Student: The target is Co-chaperone DjlA N-terminal domain-containing protein, from Cyanobacteriota.

Target sequence: MPKGRKTANPDEVYGDDTSDANEIVLELEEAFLVILLLANDADGEVAPEERQALAVTLERMNLFKYLSTEEIEEMFDRTSNIFEQYSVDTIFDAAKKALAMELRETAFAAATYLVFADGIVTEEEGNFLGQLWGDLEISDETAQKIIEVMEIMHRA

Starting binder: MKKKNKRGQRIFIMLLDVLIYREAKEVLQKLGGDIDDEEVEEIIRIIVAKVLKRNGFSDKEIKELSEEFFEQFTSIFDVSELKRWFKKRR

A model of the two together, with the target as the first chain:
Amino acid sequence: MPKGRKTANPDEVYGDDTSDANEIVLELEEAFLVILLLANDADGEVAPEERQALAVTLERMNLFKYLSTEEIEEMFDRTSNIFEQYSVDTIFDAAKKALAMELRETAFAAATYLVFADGIVTEEEGNFLGQLWGDLEISDETAQKIIEVMEIMHRA
Amino acid sequence: MKKKNKRGQRIFIMLLDVLIYREAKEVLQKLGGDIDDEEVEEIIRIIVAKVLKRNGFSDKEIKELSEEFFEQFTSIFDVSELKRWFKKRR
């Protein structure tokens, strides 16, 4: 028998008034940003068109366009640090918790738009969208509509 | 950060790219027709250096890295595209 419980389990909670070491709470803007960043990083490389689409998307979203330069830079610094400190699974779970169901569909649609930005969906990007669809609990009907619209847009 | 995971490094770079885009858009939207390609590029280089400074890069790091960030930015937004951001006159 090991001496006590799992000694290497960092997500065990000892107190009721504290988050465990693996718990983070994301603001709504951070939750969207995290999902969009994960979409662009899905295959470990970021195409120029995806970097362009990310910048344009963030410029146009109401969640981001009213933030001052200082607020944006502070949010980006926190987000960068979160990606250095936590696993993708932990970060994604926090994003899911921050998103109401309607906004989960918005996040999936924005992520899908970014993945399609250069007109080529890699295997890794396709796998990411499939996992996102399931993990955000988006209905098959809604997710398929979103993907079909993007496919139709990129026939030309 | 000294020992960042590779994903964290890519995320940080993407975020810097967004910041450079936002500042470039603000600056270039105020500019007009007499600015040549070399001047546009110099403006972008200045913007790159300023964004890096605000985001924790030392002066030494900025001198070493600014051209790389400039080249990556202009591979995405070439000068002809950047000039389309200029303020319309009339």
């Amino acid at each position: 028998m090991p001496k006590g419980r799992k000694t290497a389990n960092p997500d065990e909670v000892y107190g009721d008034d504290t988050s465990d070491a693996n718990e983070i709470v994301l603001e709504l803007e951070e939750a969207f940003l995290v999902i969009l960043l994960l979409a662009n990083d899905a295959d470990g490389e970021v195409a120029p068109e995806e970097r362009q689409a990310l910048a344009v998307t963030l410029e146009r979203m109401n969640l981001f366009k009213y933030l001052s330069t200082e607020e944006i830079e502070e949010m980006f610094d926190r987000t960068s640090n979160i990606f250095e400190q936590y696993s993708v699974d932990t970060i994604f779970d926090a994003a899911k918790k921050a998103l109401a169901m309607e906004l989960r569909e918005t996040a999936f649609a924005a992520a899908t738009y970014l993945v399609f930005a250069d007109g080529i969906v890699t295997e890794e990007e396709g796998n990411f969208l499939g996992q996102l669809w399931g993990d955000l609990e988006i209905s098959d009907e809604t997710a398929q509509k979103i993907i079909e619209v993007m496919e139709i847009m990129h026939r030309a | 950060m000294k020992k960042k995971n590779k994903r964290g490094q890519r995320i940080f770079i993407m975020l810097l790219d967004v910041l450079i885009y936002r500042e470039a858009k603000e600056v270039l939207q105020k500019l007009g027709g007499d600015i040549d390609d070399e001047e546009v590029e110099e403006i972008i280089r200045i913007i790159v250096a300023k964004v890096l400074k605000r985001n924790g890069f030392s002066d030494k790091e900025i001198k070493e890295l600014s051209e790389e960030f400039f080249e990556q930015f202009t591979s995405i937004f070439d000068v002809s595209e950047l000039k389309r951001w200029f303020k319309k006159r009339r």

Tutor: No binder here has been made or tested; the structures and binding effects are all predictions.

Student: The first round gives the binder phenylalanine in place of Arg7, arginine in place of Lys25 and lysine in place of Arg54. How does that affect the bound state?

Tutor: It is predicted to be destabilised, so the starting design remains the incumbent. Phe7 lies against the target's Leu37, Asp41 and Phe83, but cannot form arginine's salt bridge to Asp41. Lys54 loses the bridge to the target's Glu73, while Arg25 gains one to its Glu59. The lost charge pairs may outweigh the gain, though no change is tested alone.

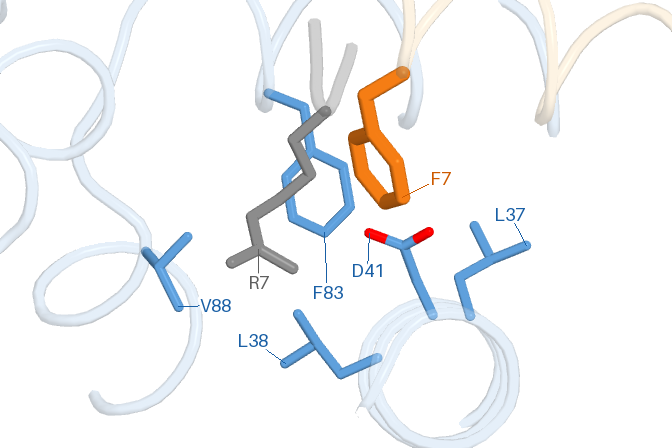
Phenylalanine in place of Arg7, with the old side chain gray, the new one orange and target residues, including Leu37, Asp41 and Phe83, blue. These views use one predicted model apiece and draw its polar contacts as dashes; the text goes by what most predictions agree on, which may be fewer bonds.

Student: With lysine in place of both Arg7 and Arg10, and glutamate in place of Leu19, does the binder hold on as well?

Tutor: No, it is predicted to hold on far less well. Lys10 keeps a salt bridge to the target's Asp41, but Lys7 does not. Leu19, in the first helix, rested against the target's Glu73 and Phe76. Glutamate there puts a negative charge beside Glu73, and that repulsion is a plausible contributor.

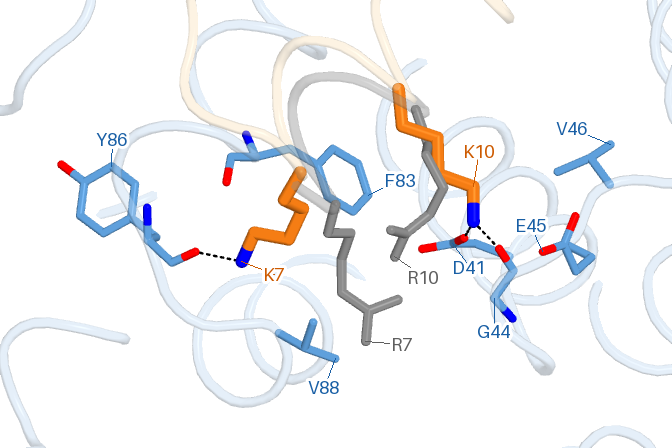
Lysine in place of Arg7 and Arg10, near the target's Asp41, Gly44 and Phe83.

Student: Is it harmful or helpful to put glycine in place of Lys4, tyrosine in place of Asn55 and histidine in place of Phe77?

Tutor: Harmful, in the prediction. Gly4, in the opening loop, gives up contact with the target's Glu84, and the binder's Tyr21 loses its hydrogen bond to the target's Glu59. Yet Tyr55 gains one to the target's Asp77, and His77 touches the target's Gln52 as phenylalanine did. These mixed contacts leave the cause unclear.

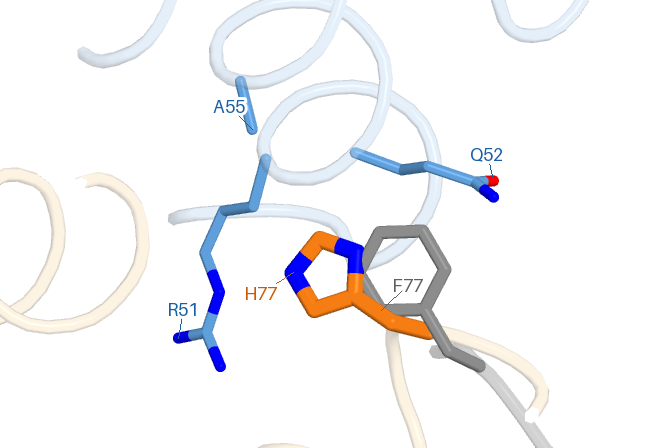
Histidine in place of Phe77, beside the target's Arg51, Gln52 and Ala55.

Student: Does alanine in place of Arg22 weaken or strengthen the association?

Tutor: It is expected to weaken it. Arg22 reaches from the first helix to the target's Ile72, whereas alanine makes no lasting contact. The neighbouring Tyr21 also loses its hydrogen bond to the target's Glu59. This lone change suggests that arginine's reach matters.

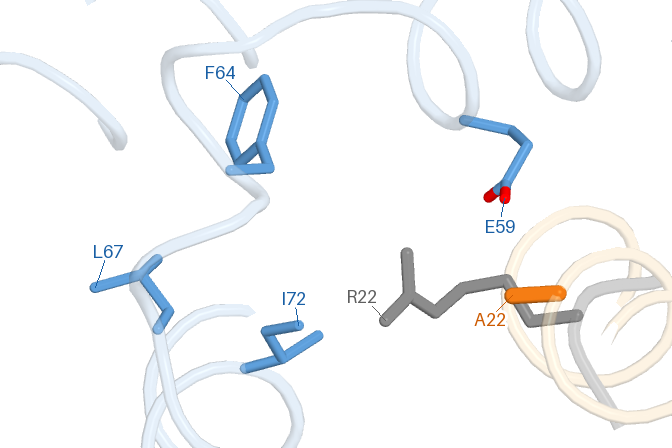
Alanine in place of Arg22, with the target's Glu59, Phe64, Leu67 and Ile72.

Student: Could glutamine in place of Asn5, valine in place of Leu15 and glutamine in place of Tyr21 cost the binder some grip?

Tutor: Yes, the modelled grip loosens greatly, and the binder shifts on the target. Leu15 nestled among the target's Leu33, Leu37, Phe76 and Ser80; the shorter valine reaches only Phe76. Gln21 touches the target's Ala55 and hydrogen-bonds to its backbone, but loses tyrosine's contacts with Val56 and Glu59. Position 5 hardly touched anything, so lost packing at 15 and 21 is the likelier cause.

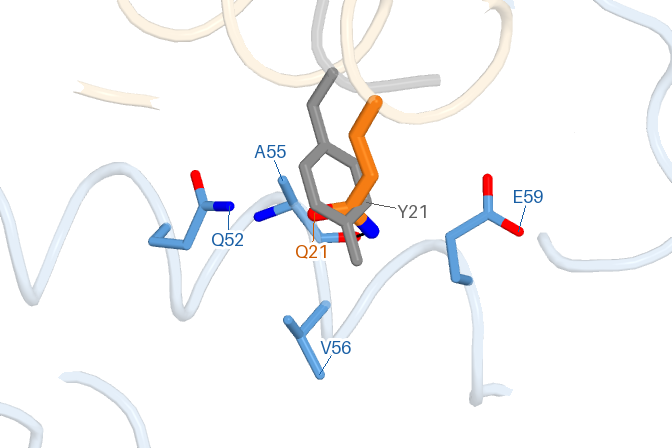
Glutamine in place of Tyr21, near the target's Ala55, Val56 and Glu59.

Student: What happens to the bound state with isoleucine in place of Leu19, tryptophan in place of Tyr21 and histidine in place of Lys25?

Tutor: It is predicted to be strongly destabilised. Ile19 keeps leucine's partners, and His25 gains a hydrogen bond to the target's Glu59. Trp21, however, retains only the target's Ala55, losing Val56 and Glu59. Both replacements of Tyr21 lose these contacts, hinting that its shape and hydroxyl suit this spot, although both come with other changes.

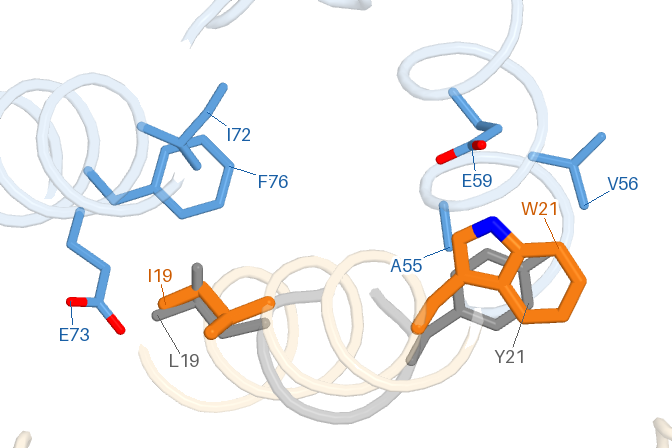
Tryptophan in place of Tyr21 and isoleucine in place of Leu19, with the target's Ala55, Val56, Glu59, Glu73 and Phe76.

Student: Does the binder hold on as well with tyrosine in place of Met1?

Tutor: Yes, about as well by prediction, and the incumbent stays. Neither residue at this loose end settles on the target. The binder's Lys3 takes over from Lys4 against the target's Glu84. Tyr21 loses its hydrogen bond here too, so that bond alone probably doesn't explain the earlier setbacks.

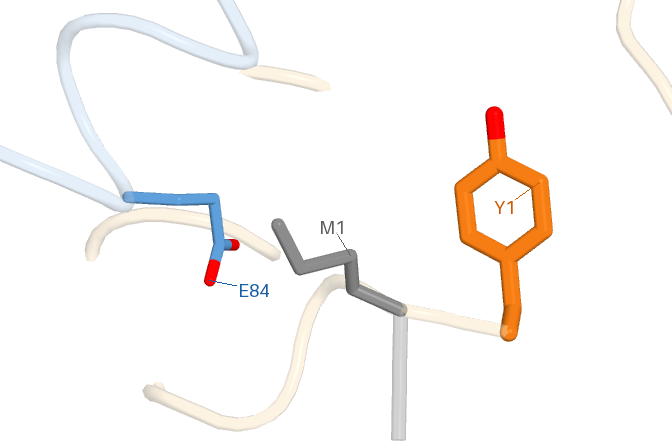
Tyrosine in place of Met1, shown with the target's Glu84.

Student: Would phenylalanine in place of Lys4, glutamine in place of Met14 and lysine in place of Asn55 harm or help the complex?

Tutor: They are predicted to help, and this design becomes the incumbent. Met14 lay against the target's Leu37, Asn40 and Val46. Glutamine keeps Val46, reaches Leu54 and uses its amide to hydrogen-bond with Asn40. In the second helix, Asn55 only grazed the target's Glu73, whereas lysine forms salt bridges with both Glu73 and Asp77. Phe4 merely brushes the target's Glu84. The new polar pairings probably help, but the credit belongs to the set.

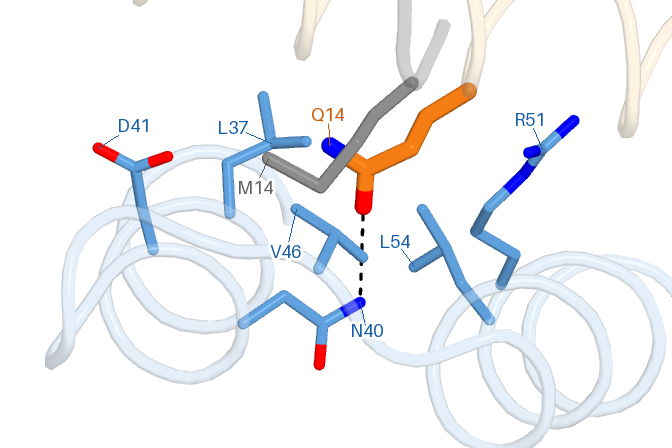
Glutamine in place of Met14, among the target's Leu37, Asn40, Val46 and Leu54.

Student: Is the association weakened or strengthened by asparagine in place of Arg10, methionine in place of Leu19 and glutamine in place of Lys55?

Tutor: Neither, as modelled, so the incumbent stands. Asn10 trades a salt bridge with the target's Asp41 for a hydrogen bond, and Gln55 loses both of lysine's bridges. Meanwhile Met19 adds contacts with the target's Thr69 and Ile72, and the binder's Lys6 pairs with the target's Glu45. Gains may be offsetting losses.

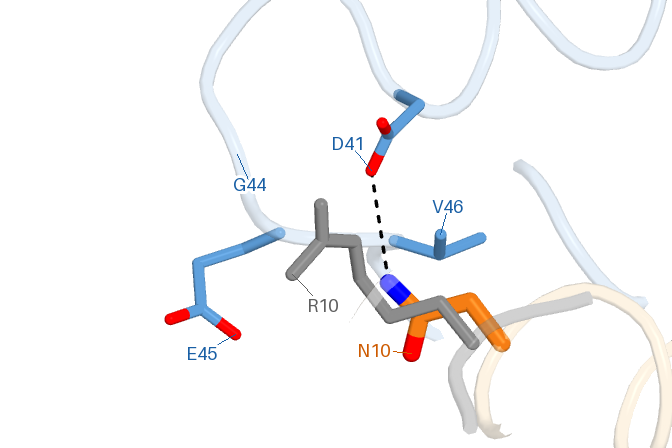
Asparagine in place of Arg10, beside the target's Asp41, Gly44, Glu45 and Val46.

Student: Could tyrosine in place of Phe69 loosen the grip?

Tutor: No, the predicted grip tightens, and this becomes the incumbent. Phe69, in the third helix, had no lasting contact with the target, and tyrosine only grazes its Arg51. Elsewhere, the binder's Phe4, Arg7 and Phe12 gain contacts with the target's Glu84, Val88 and Phe76 respectively, while others disappear. The added hydroxyl makes the difference, but the contacts don't show how.

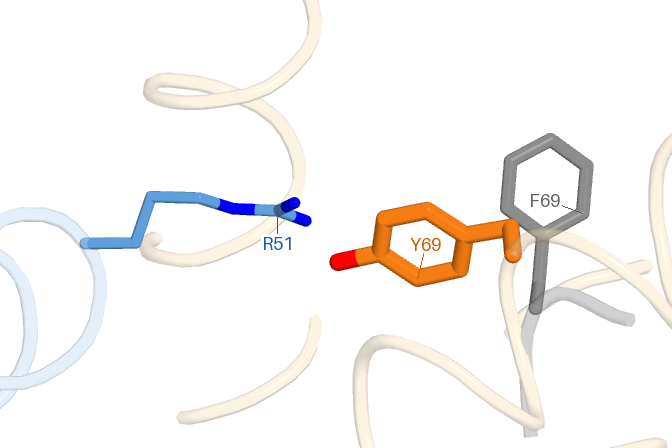
Tyrosine in place of Phe69, near the target's Arg51.

Student: How does the bound state respond to glutamate in place of Arg7, glutamine in place of Gly8 and valine in place of Ile13?

Tutor: It is essentially unaltered in the prediction, and none is kept. Glu7 turns the salt bridge with the target's Asp41 into a meeting of like charges, yet still touches its Val88. Gln8 adds a hydrogen bond to the backbone of the target's Phe83, and Val13, like isoleucine, just brushes its Arg51. The bridge from position 7 appears dispensable in this combination.

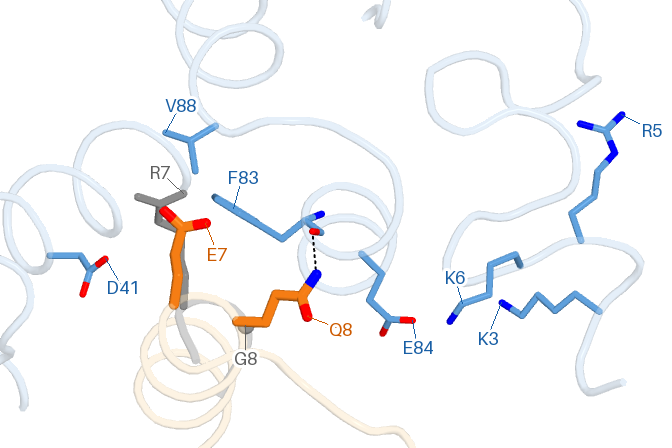
Glutamate in place of Arg7 and glutamine in place of Gly8, near the target's Asp41, Phe83 and Val88.

Student: With leucine in place of Phe4, is the target still held as well?

Tutor: Yes, the expected hold is much the same, and Phe4 stays. Both side chains rest against the target's Glu84, so an aromatic ring seems unnecessary.

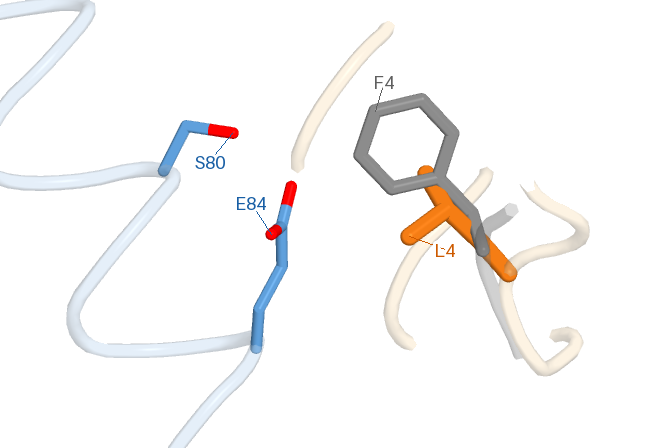
Leucine in place of Phe4, with the target's Ser80 and Glu84.

Student: Is glutamine in place of Gly8, on its own, harmful or helpful?

Tutor: Roughly neutral by prediction, so it isn't adopted. Glycine made no lasting contact; glutamine leans on the target's Phe83 and hydrogen-bonds to its backbone, while the binder's Val18 loses touch with the target's Ala55. An extra hydrogen bond need not bring a net gain.

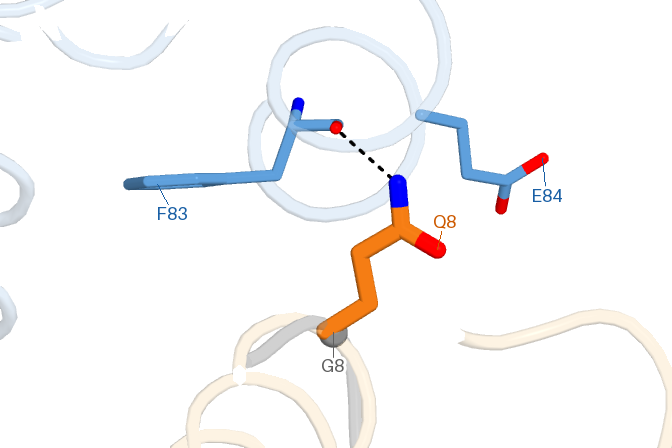
Glutamine in place of Gly8, beside the target's Phe83 and Glu84.

Student: Does tyrosine in place of Asn5 weaken or strengthen the association?

Tutor: It is predicted to do neither, leaving the incumbent in place. Neither residue at this loop position engages the target steadily, and the neighbouring Phe4 slips off the target's Glu84 at no evident cost.

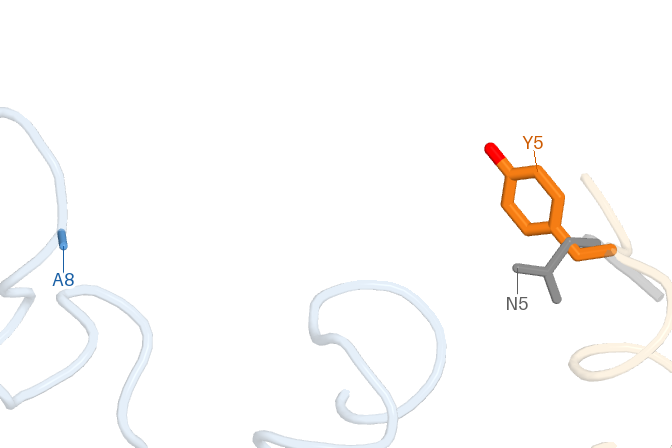
Tyrosine in place of Asn5, shown with the target's Ala8.

Student: Could glutamate in place of Arg7, valine in place of Ala49 and isoleucine in place of Val51 cost some grip?

Tutor: Yes, the computed grip loosens, and the changes are dropped. Glu7 again sits near the target's Asp41, and this time also loses its Val88. Positions 49 and 51, in the second helix, make no lasting target contact before or after, though bulkier residues might disturb the binder's own packing. Since Glu7 is tolerated in other company, repulsion alone is an incomplete explanation.

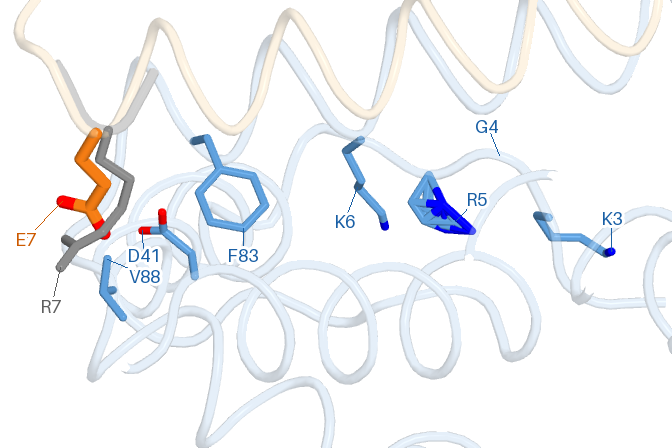
Glutamate in place of Arg7, near the target's Asp41, Phe83 and Val88.

Student: Which design comes out best overall?

Tutor: The incumbent, with phenylalanine in place of Lys4, glutamine in place of Met14, lysine in place of Asn55 and tyrosine in place of Phe69. It is predicted to bind better than the starting design, with a confidently modelled interface.

Final binder: MKKFNKRGQRIFIQLLDVLIYREAKEVLQKLGGDIDDEEVEEIIRIIVAKVLKRKGFSDKEIKELSEEYFEQFTSIFDVSELKRWFKKRR

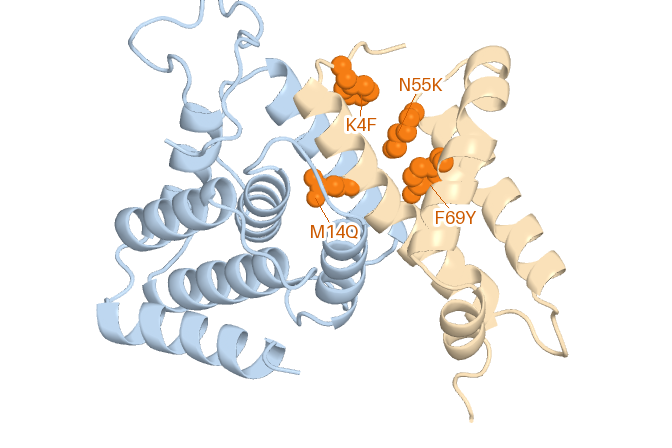
The whole final complex, with the target pale blue, the binder pale orange and the side chains that differ from the start as orange spheres.

Student: What does this target want from a binder?

Tutor: The predictions favor a first helix that lays hydrophobic Ile11, Leu15, Val18 and Leu19 along the target's Leu33, Leu37, Leu54, Leu58, Phe76 and Phe83. They favor tyrosine at 21, against the target's Ala55 and Glu59, and arginine's long reach at 22, to its Glu59 and Ile72. Gln14, bonded to the target's Asn40, belongs to an improving set, and tyrosine beats phenylalanine at 69.

Around that core, the favored design matches charges: Arg7 and Arg10 with the target's Asp41, Lys25 with its Glu59, Arg54 and Lys55 with its Glu73 and Asp77 patch, and Asp17 with its Arg51. The bridges from 7, 10 and 55 can be lost in some combinations. The binder's Gln72, Ile76 and Phe77 cover the area around the target's Arg51 and Gln52.

The clearest thing to avoid is trimming Arg22 to alanine. Shortening Leu15, replacing Tyr21 and putting an acid at 19 also look risky, though each is seen only alongside other changes. Extra bulk at 1, 5 or 8 brings no predicted benefit.